# Reading a nanobody interface against a MarR-type protein

The target is an HTH marR-type domain-containing protein: MSAPDAPATLAVESAPEADSTPDVETAIGDLQTHLNLIFARTRTLWRESAARIAPDLQVGGYKLLTFIERAGTASAHELAERFEMDKSVISRQVRMLEELGLLESRPDERDGRLRVLSATPTAREALSELRRDHSVRLHTVMAELSPEEIRAASKVFRLLSEV

The starting binder is a nanobody (VHH): EVQLVESGGGVVQPGGSLRLSCAASGSGISIGNMFWYRQAAGIERELIATIFSNGATKYVDSVKGRFTISRDNSENTMYLQMNSLRAEDTGLYYCAAWIRRGSSEGYYWGQGTLVTVSS

Predicted structure:
């Protein structure tokens, strides 16, 4: 006797009806496989995005820039804590970004000995261009999906981001 | 085939001027950010000037006020006007650009043009 894949309740056999759904365990396995591929592609995307801004910009500097731009401002101390990096590494990346005209610094209003970093207008425009290009690529890939499928995928990502 | 070709290098006395050009060849290309680098003997190649696709420019301190980067998008050409040249400006000057053609994109580099500042 075939048993349907019933949630939380004891299976009650009934005639062959609306059946042939995929095995949930197989579907989760496929999801895990694709998540691993996405992580690898994300690292590649970061390298490509950094390189597009400047040949010498490494992923670390790109990540610092994107964080600062979204935060509005940041201190070197906050960056070192957030990214678990030595202050000397942060300083080199910040210097590169300043030489490229992507970051600027100013004295902290509360303590003039501290420096506050912010993204320049040029950096914001460069990052906005990248976000638009990434969005176009995403919409192109998603063109074959129904709104229901996109909403389901969004729910999966939201649930995974909360654990 | 996409190529970047520098020109305009030469020998000049201190205080003199040179204008370098960097021309991109190829049909159906679009050019993003563009850069000038220089390399003196025994030293790593260094970035000296940037011009972004939106026209914004940035210079390292050692050339600020003396060098001017510009671009002519209709000719796919970038320029570096170098004034008040000094002996320490001697070196091989490279241009670099992000170039997209169709689905292909990446950095292209010129072969370099030599600038010698000597009395």
């Amino acid at each position: 006797m075939s048993a349907p894949d019933a949630p939380a309740t004891l299976a009650v056999e009934s005639a062959p009806e609306a059946d042939s759904t995929p095995d949930v365990e197989t579907a989760i396995g496929d999801l895990q496989t694709h998540l691993n591929l996405i992580f690898a592609r994300t690292r590649t995307l970061w390298r490509e995005s950094a390189a597009r801004i400047a040949p010498d910009l490494q992923v670390g500097g790109y990540k610092l820039l994107t964080f600062i731009e979204r935060a509005g401002t940041a201190s070197a101390h906050e960056l070192a804590e957030r990214f678990e990096m030595d202050k000397s590494v942060i300083s080199r990346q910040v210097r590169m970004l300043e030489e490229l005209g992507l970051l600027e610094s100013r004295p902290d209003e509360r303590d003039g000995r501290l420096r506050v970093l912010s993204a320049t207008p040029t950096a914001r425009e460069a990052l906005s261009e990248l976000r638009r290009d990434h969005s176009v690529r995403l919409h192109t890939v998603m063109a074959e999906l129904s709104p229901e499928e996109i909403r389901a995928a969004s729910k999966v990502f939201r649930l995974l981001s909360e654990v | 085939e996409v190529q970047l070709v520098e020109s305009g290098g030469g020998v000049v006395q201190p205080g003199g001027s040179l204008r370098l050009s960097c021309a991109a060849s190829g049909s159906g290309i679009s050019i993003g950010n563009m850069f000038w680098y220089r390399q003196a003997a025994g030293i790593e190649r260094e970035l000296i000037a940037t011009i972004f696709s939106n026209g914004a420019t940035k210079y390292v301190d050692s050339v600020k006020g003396r060098f001017t980067i510009s671009r002519d998008n209709s000719e796919n050409t970038m320029y570096l006007q170098m004034n008040s040249l000094r002996a320490e400006d001697t070196g091989l000057y490279y241009c670099a650009a992000w170039i997209r053609r169709g689905s292909s994109e990446g950095y292209y580099w010129g072969q370099g043009t030599l600038v010698t500042v000597s009395s």

The site takes in two target loops, Ala54 to Asp56 and Gly101 to Leu102, along with the helix ends that lead into them. Further helical residues, from Thr122 to Arg137, add a surface rich in charged side chains. The nanobody meets this site with its three variable loops (CDR1, CDR2 and CDR3) and part of its framework. Residues are numbered sequentially along each chain, not by an antibody numbering scheme.

All structures and binding changes here come from a prediction model, not from lab measurements. Each mutant is built on the best design so far, called the template, and compared with it.

## CDR3 and CDR2 against the helices

It seems that Trp98Asp, placed in the starting design, is highly unfavorable to predicted binding. In the template, this CDR3 tryptophan rests against the target's Ala51 and Arg52. With aspartate there, the model cannot place the nanobody reliably.

A negative charge near an arginine can look attractive on paper, but aspartate offers little of tryptophan's broad, flat surface, and losing that surface is the likely problem. Trp98 stays.

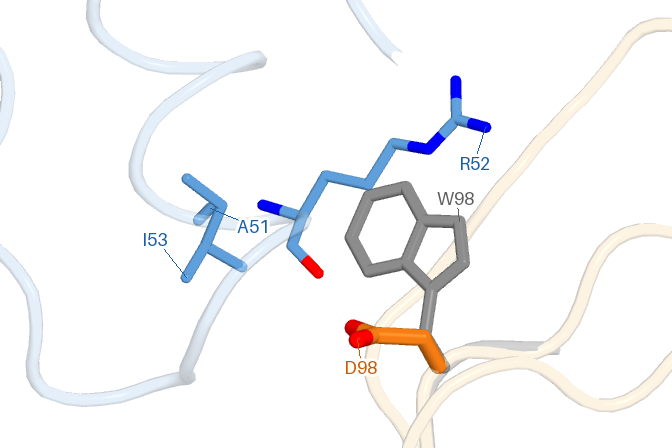
Trp98Asp is laid onto the template's pose, with the old side chain in gray, the new one in orange, and target residues Ala51, Arg52 and Ile53 in blue. These views use one predicted model apiece and draw its polar contacts as dashes; some don't hold up in repeat predictions, and the text doesn't count them.

The thing to know about Asn54Ser is that it strengthens the predicted interaction with the target. The CDR2 asparagine lies against the target's Glu125 and hydrogen-bonds to it, whereas the shorter serine only grazes it. Nearby, binder Ser53 gains a hydrogen bond to target Glu129, and binder Ala56 settles against target Thr122. The framework's Leu47 loses touch with target Leu100.

A smaller residue may let CDR2 seat itself better, which would be worth more than the bond it gives up. This mutant becomes the template.

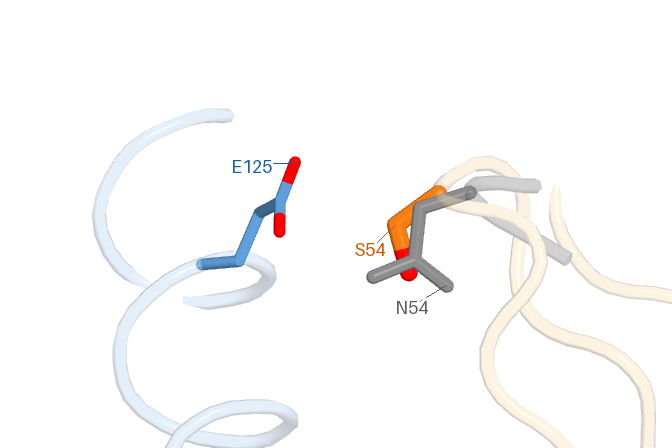
Asn54Ser is shown beside the target's Glu125.

## Around the target's Arg52 to Pro55 stretch

Introducing Phe35Tyr is predicted to lower binding sharply. The CDR1 phenylalanine sits against the target's Ala54 and Pro55, both nonpolar, and the mutant yields no trustworthy arrangement of the complex. Tyrosine differs only by a hydroxyl, so this spot may lack either the room for that group or a hydrogen-bond partner for it. The template keeps Phe35.

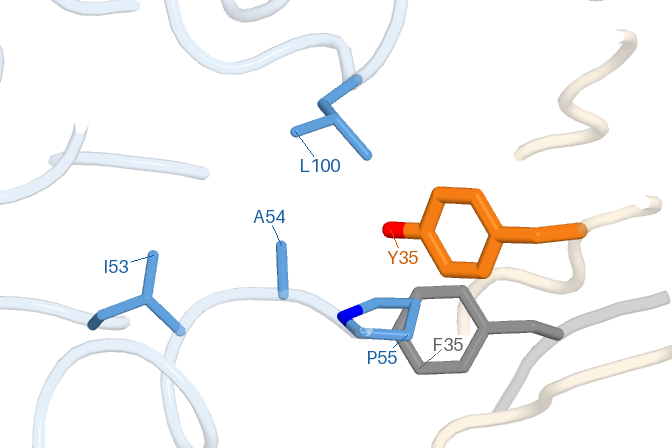
Phe35Tyr is shown with target residues Ile53, Ala54, Pro55 and Leu100.

Assuming the binder acquires Arg100Gly, the complex is expected to be about as stable as before. This CDR3 arginine has mixed surroundings: it forms a salt bridge with the target's Asp133 but also lies near the positive charge of the target's Arg52. Glycine makes no consistent contact. Removing an attraction and a repulsion together may roughly cancel out, and the swap is not kept.

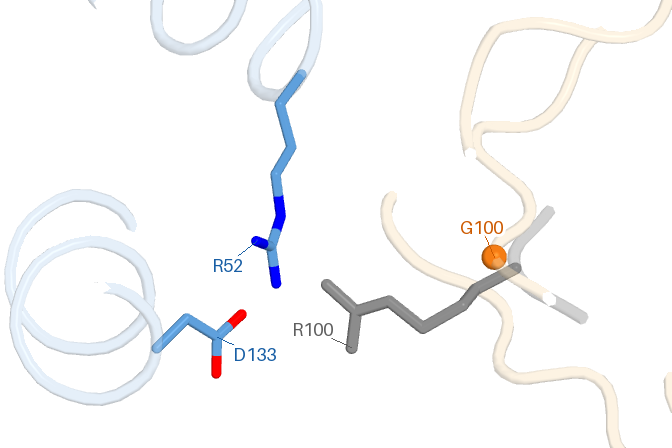
Arg100Gly is shown with the target's Arg52 and Asp133.

## CDR2 and the turn around target Leu100

In the model, Lys58Tyr seems inconsequential for binding. The binder's lysine lies along target Glu99, Leu100 and Gly101. Tyrosine keeps the Leu100 and Gly101 contacts and lets go of Glu99, while binder Leu47 again reaches target Leu100. That looks like an even trade, and the template retains lysine.

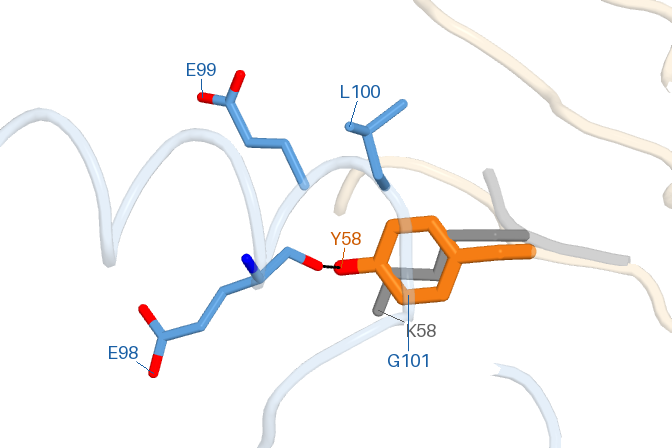
Lys58Tyr is shown alongside target residues Glu98, Glu99, Leu100 and Gly101.

The thing to know about Phe52Gln is that it greatly weakens the modelled interaction. The CDR2 phenylalanine presses against the target's Leu102 and Thr122, and with glutamine the model finds no convincing way to dock the binder. A flexible amide is probably a poor substitute for a rigid aromatic ring against leucine and the methyl group of threonine. The swap is dropped.

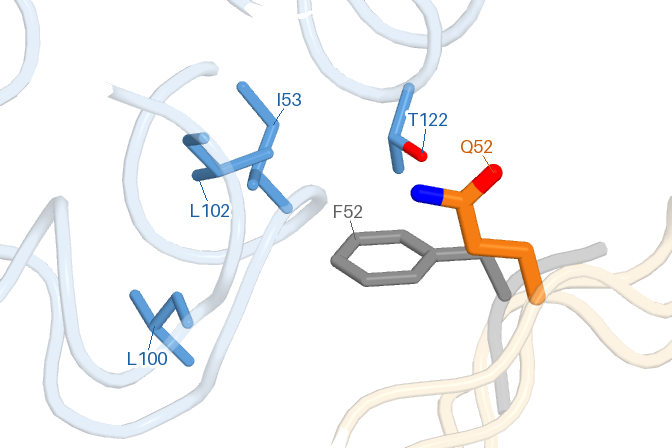
Phe52Gln is laid onto the template's pose among target residues Ile53, Leu100, Leu102 and Thr122.

## Aromatic side chains across the CDRs

Introducing Trp98Asp, this time into the template carrying Ser54, is predicted to lower binding steeply. The tryptophan's contacts with target Ala51 and Arg52 again give way to a complex the model cannot settle. The improvement in CDR2 does not appear to make this CDR3 ring dispensable, so Trp98 remains.

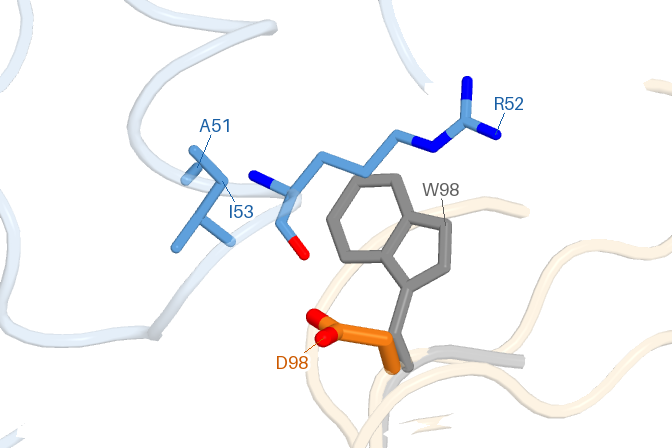
Trp98Asp is overlaid on the template's pose next to target Ala51, Arg52 and Ile53.

Assuming the binder acquires Phe52Tyr, the complex is predicted to be more stable. The ring still lies against target Leu102 and Thr122, and the tyrosine adds a hydrogen bond to the backbone of target Leu100. The gain plausibly comes from adding a polar link while preserving the aromatic fit. Tyr52 joins Ser54 in the template.

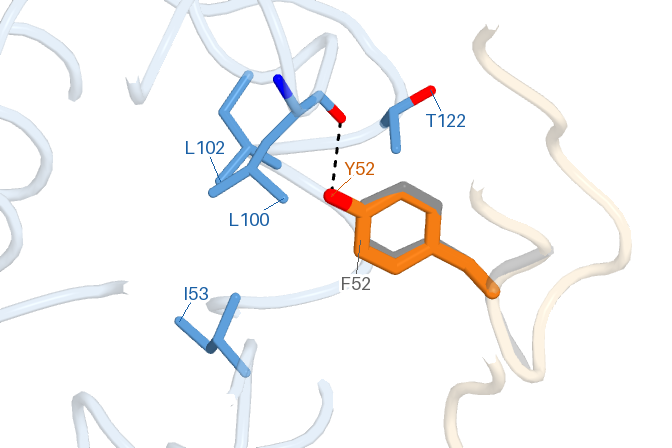
Phe52Tyr is shown with target residues Ile53, Leu100, Leu102 and Thr122.

It seems that Phe35Tyr, placed in this updated template, is strongly unfavorable to computed binding. Phenylalanine covers target Ala54 and Pro55, while the tyrosine mutant has no dependable placement. The same chemical change thus has opposite effects at binder positions 35 and 52, presumably because a hydroxyl pays off only where it has space and a partner. Phe35 stays.

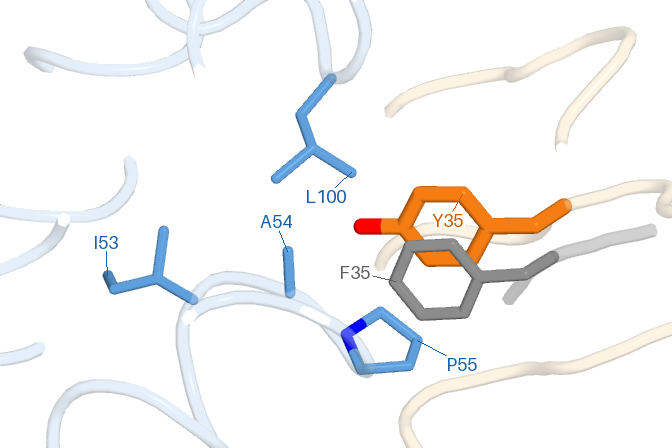
Phe35Tyr is drawn beside the target's Ile53, Ala54, Pro55 and Leu100.

## The base of CDR2 and the flanks of CDR3

The thing to know about Thr50Val is that it leaves the predicted interaction essentially alone. Threonine and valine are similar in shape, and each only brushes the target's Leu100. With so little contact, exchanging a hydroxyl for a methyl probably has little to act on. The template keeps Thr50.

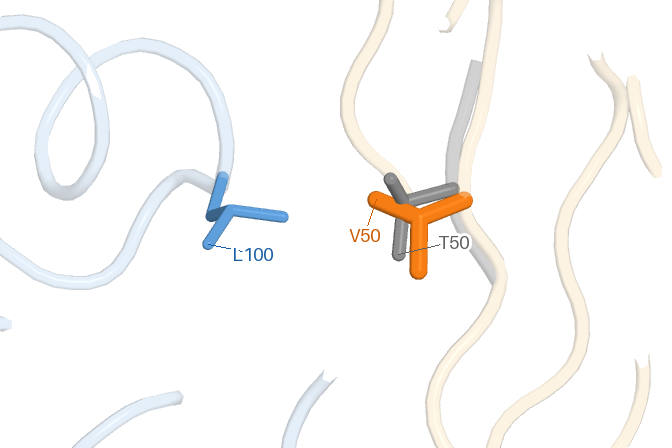
Thr50Val is shown near the target's Leu100.

Introducing Tyr107Thr is expected to raise binding to the target. The CDR3 tyrosine hydrogen-bonds to the target backbone from Ala51 through Ala54 and leans on Ala51, Ala54 and Pro55. Threonine keeps only the Pro55 contact. Elsewhere, binder Asn33 gains a hydrogen bond to the backbone of target Arg52, and binder Trp98 picks up a contact with target Ala51 that earlier designs also show.

The contacts at position 107 alone do not explain the improvement. One possibility is that the smaller side chain lets its neighbors fit more closely. Thr107 is carried forward in the new template.

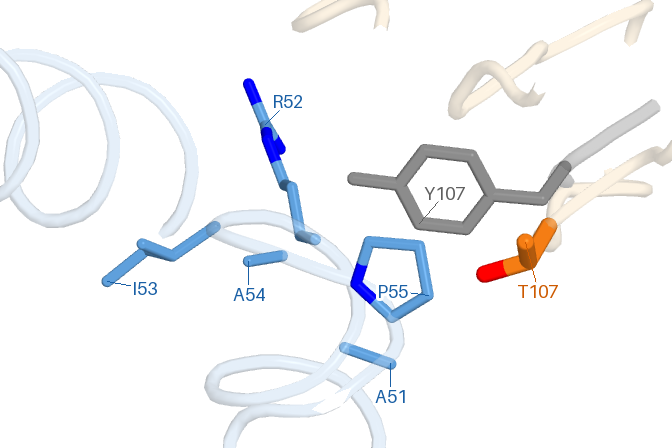
Tyr107Thr is shown along the target stretch from Ala51 to Pro55.

If the binder acquires Arg100Lys, the modelled complex is about as stable as before. The arginine pairs with target Asp133 while sitting close to the like charges of target Arg52 and Arg137. Lysine holds no lasting contact, and binder Tyr37 slips away from target Pro55. As with glycine, the lost attraction and the relieved repulsion may offset each other. Arg100 remains.

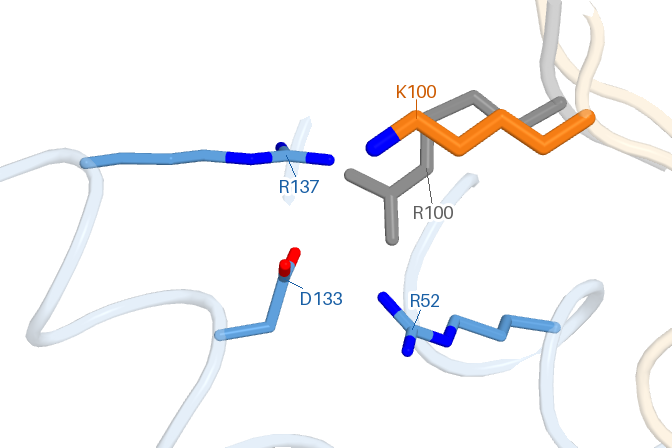
Arg100Lys is shown with target residues Arg52, Asp133 and Arg137.

## Where CDR2 and CDR1 face the target

It seems that Tyr52Ile, placed in the template, is very unfavorable to predicted binding. Tyrosine's hydrogen bond to the target's Leu100 backbone disappears, as do its contacts with Leu102 and Thr122. Isoleucine touches target Glu125 and Ala126 instead.

The change spreads. Binder Phe35 gains contact with target Ile53, and binder Ser54 hydrogen-bonds to target Glu125. Meanwhile, binder Asn33 loses its bond to the backbone of target Ile53, and binder Ala56 and Lys58 part from target Thr122 and Glu99, respectively. Taken with the glutamine mutant, this suggests that position 52 needs a flat aromatic ring and that being hydrophobic is not enough. Tyr52 stays.

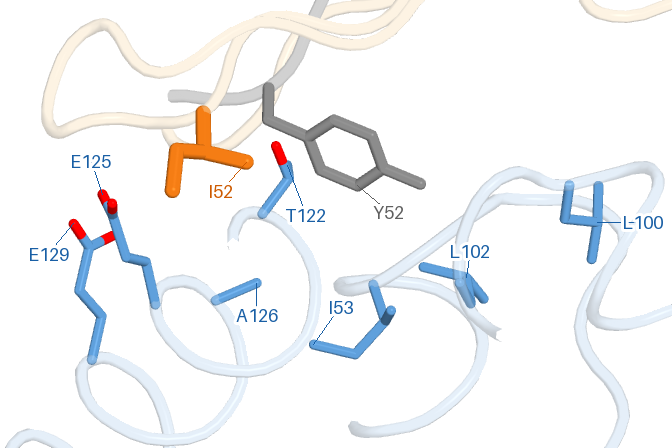
Tyr52Ile is shown among target residues including Leu100, Leu102, Thr122, Glu125 and Ala126.

The thing to know about Ser53Thr is that it makes little difference to the computed interaction. Both side chains carry a hydroxyl, and both residues hydrogen-bond to the target's Glu129. The extra methyl appears to be tolerated without adding anything, so the template keeps serine.

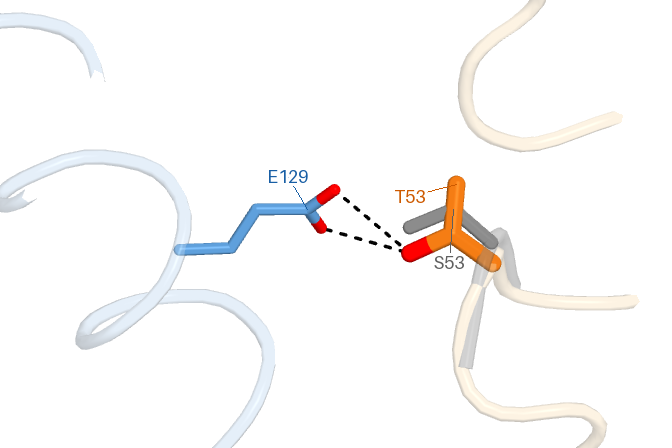
Ser53Thr is shown beside the target's Glu129.

Introducing Phe35Tyr with Thr107 now in place is predicted to lower binding drastically. Phenylalanine still rests on target Ala54 and Pro55, and tyrosine again leaves the binder's position uncertain. Shrinking residue 107, which meets the same target loop, apparently does nothing to accommodate the hydroxyl. The template is unchanged.

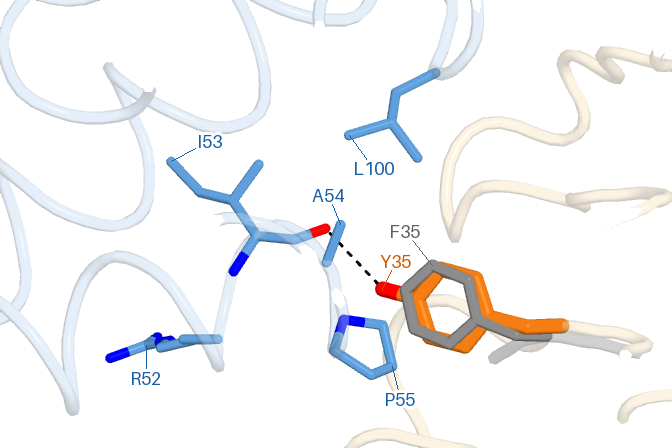
Phe35Tyr is shown with target residues Arg52, Ile53, Ala54, Pro55 and Leu100.

## What this target wants from a binder

The best design of the series carries Phe52Tyr, Asn54Ser and Tyr107Thr. It ranks far above the start in predicted binding, and its interface is modelled with confidence.

Its sequence is: EVQLVESGGGVVQPGGSLRLSCAASGSGISIGNMFWYRQAAGIERELIATIYSSGATKYVDSVKGRFTISRDNSENTMYLQMNSLRAEDTGLYYCAAWIRRGSSEGTYWGQGTLVTVSS

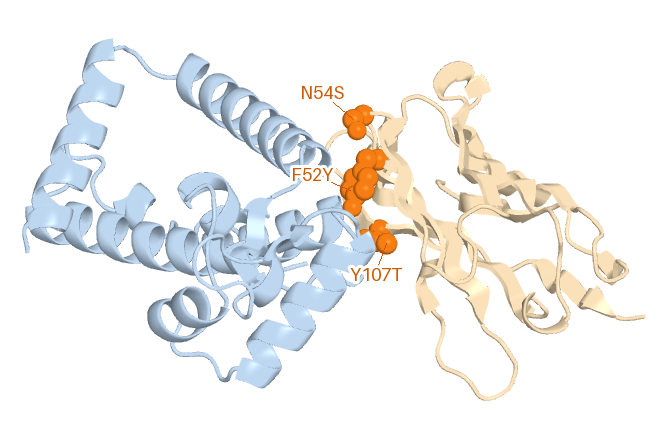
The whole final complex is shown with the target in pale blue, the binder in pale orange, and the side chains that differ from the start as orange spheres.

The predictions favor an interface carried by aromatic rings at binder positions 35, 52 and 98. They call for phenylalanine at 35 against the target's Ala54 and Pro55, and tryptophan at 98 against its Glu48, Ala51 and Arg52. At 52, tyrosine does best, lying against target Leu102 and Thr122 while bonding to the Leu100 backbone.

Beside those rings, the model prefers the smaller serine at 54 and threonine at 107, even though each gives up direct hydrogen bonds. Positions 50, 53, 58 and 100 tolerate the swaps tried without gaining from them. The binder's Asn33, Tyr37, Leu47, Ala56, Glu105 and Trp109 also touch the target, but no mutant tests their importance.

The swaps to avoid, according to the predictions, are those that disturb the rings: aspartate at 98, glutamine or isoleucine at 52, and even the seemingly mild tyrosine at 35.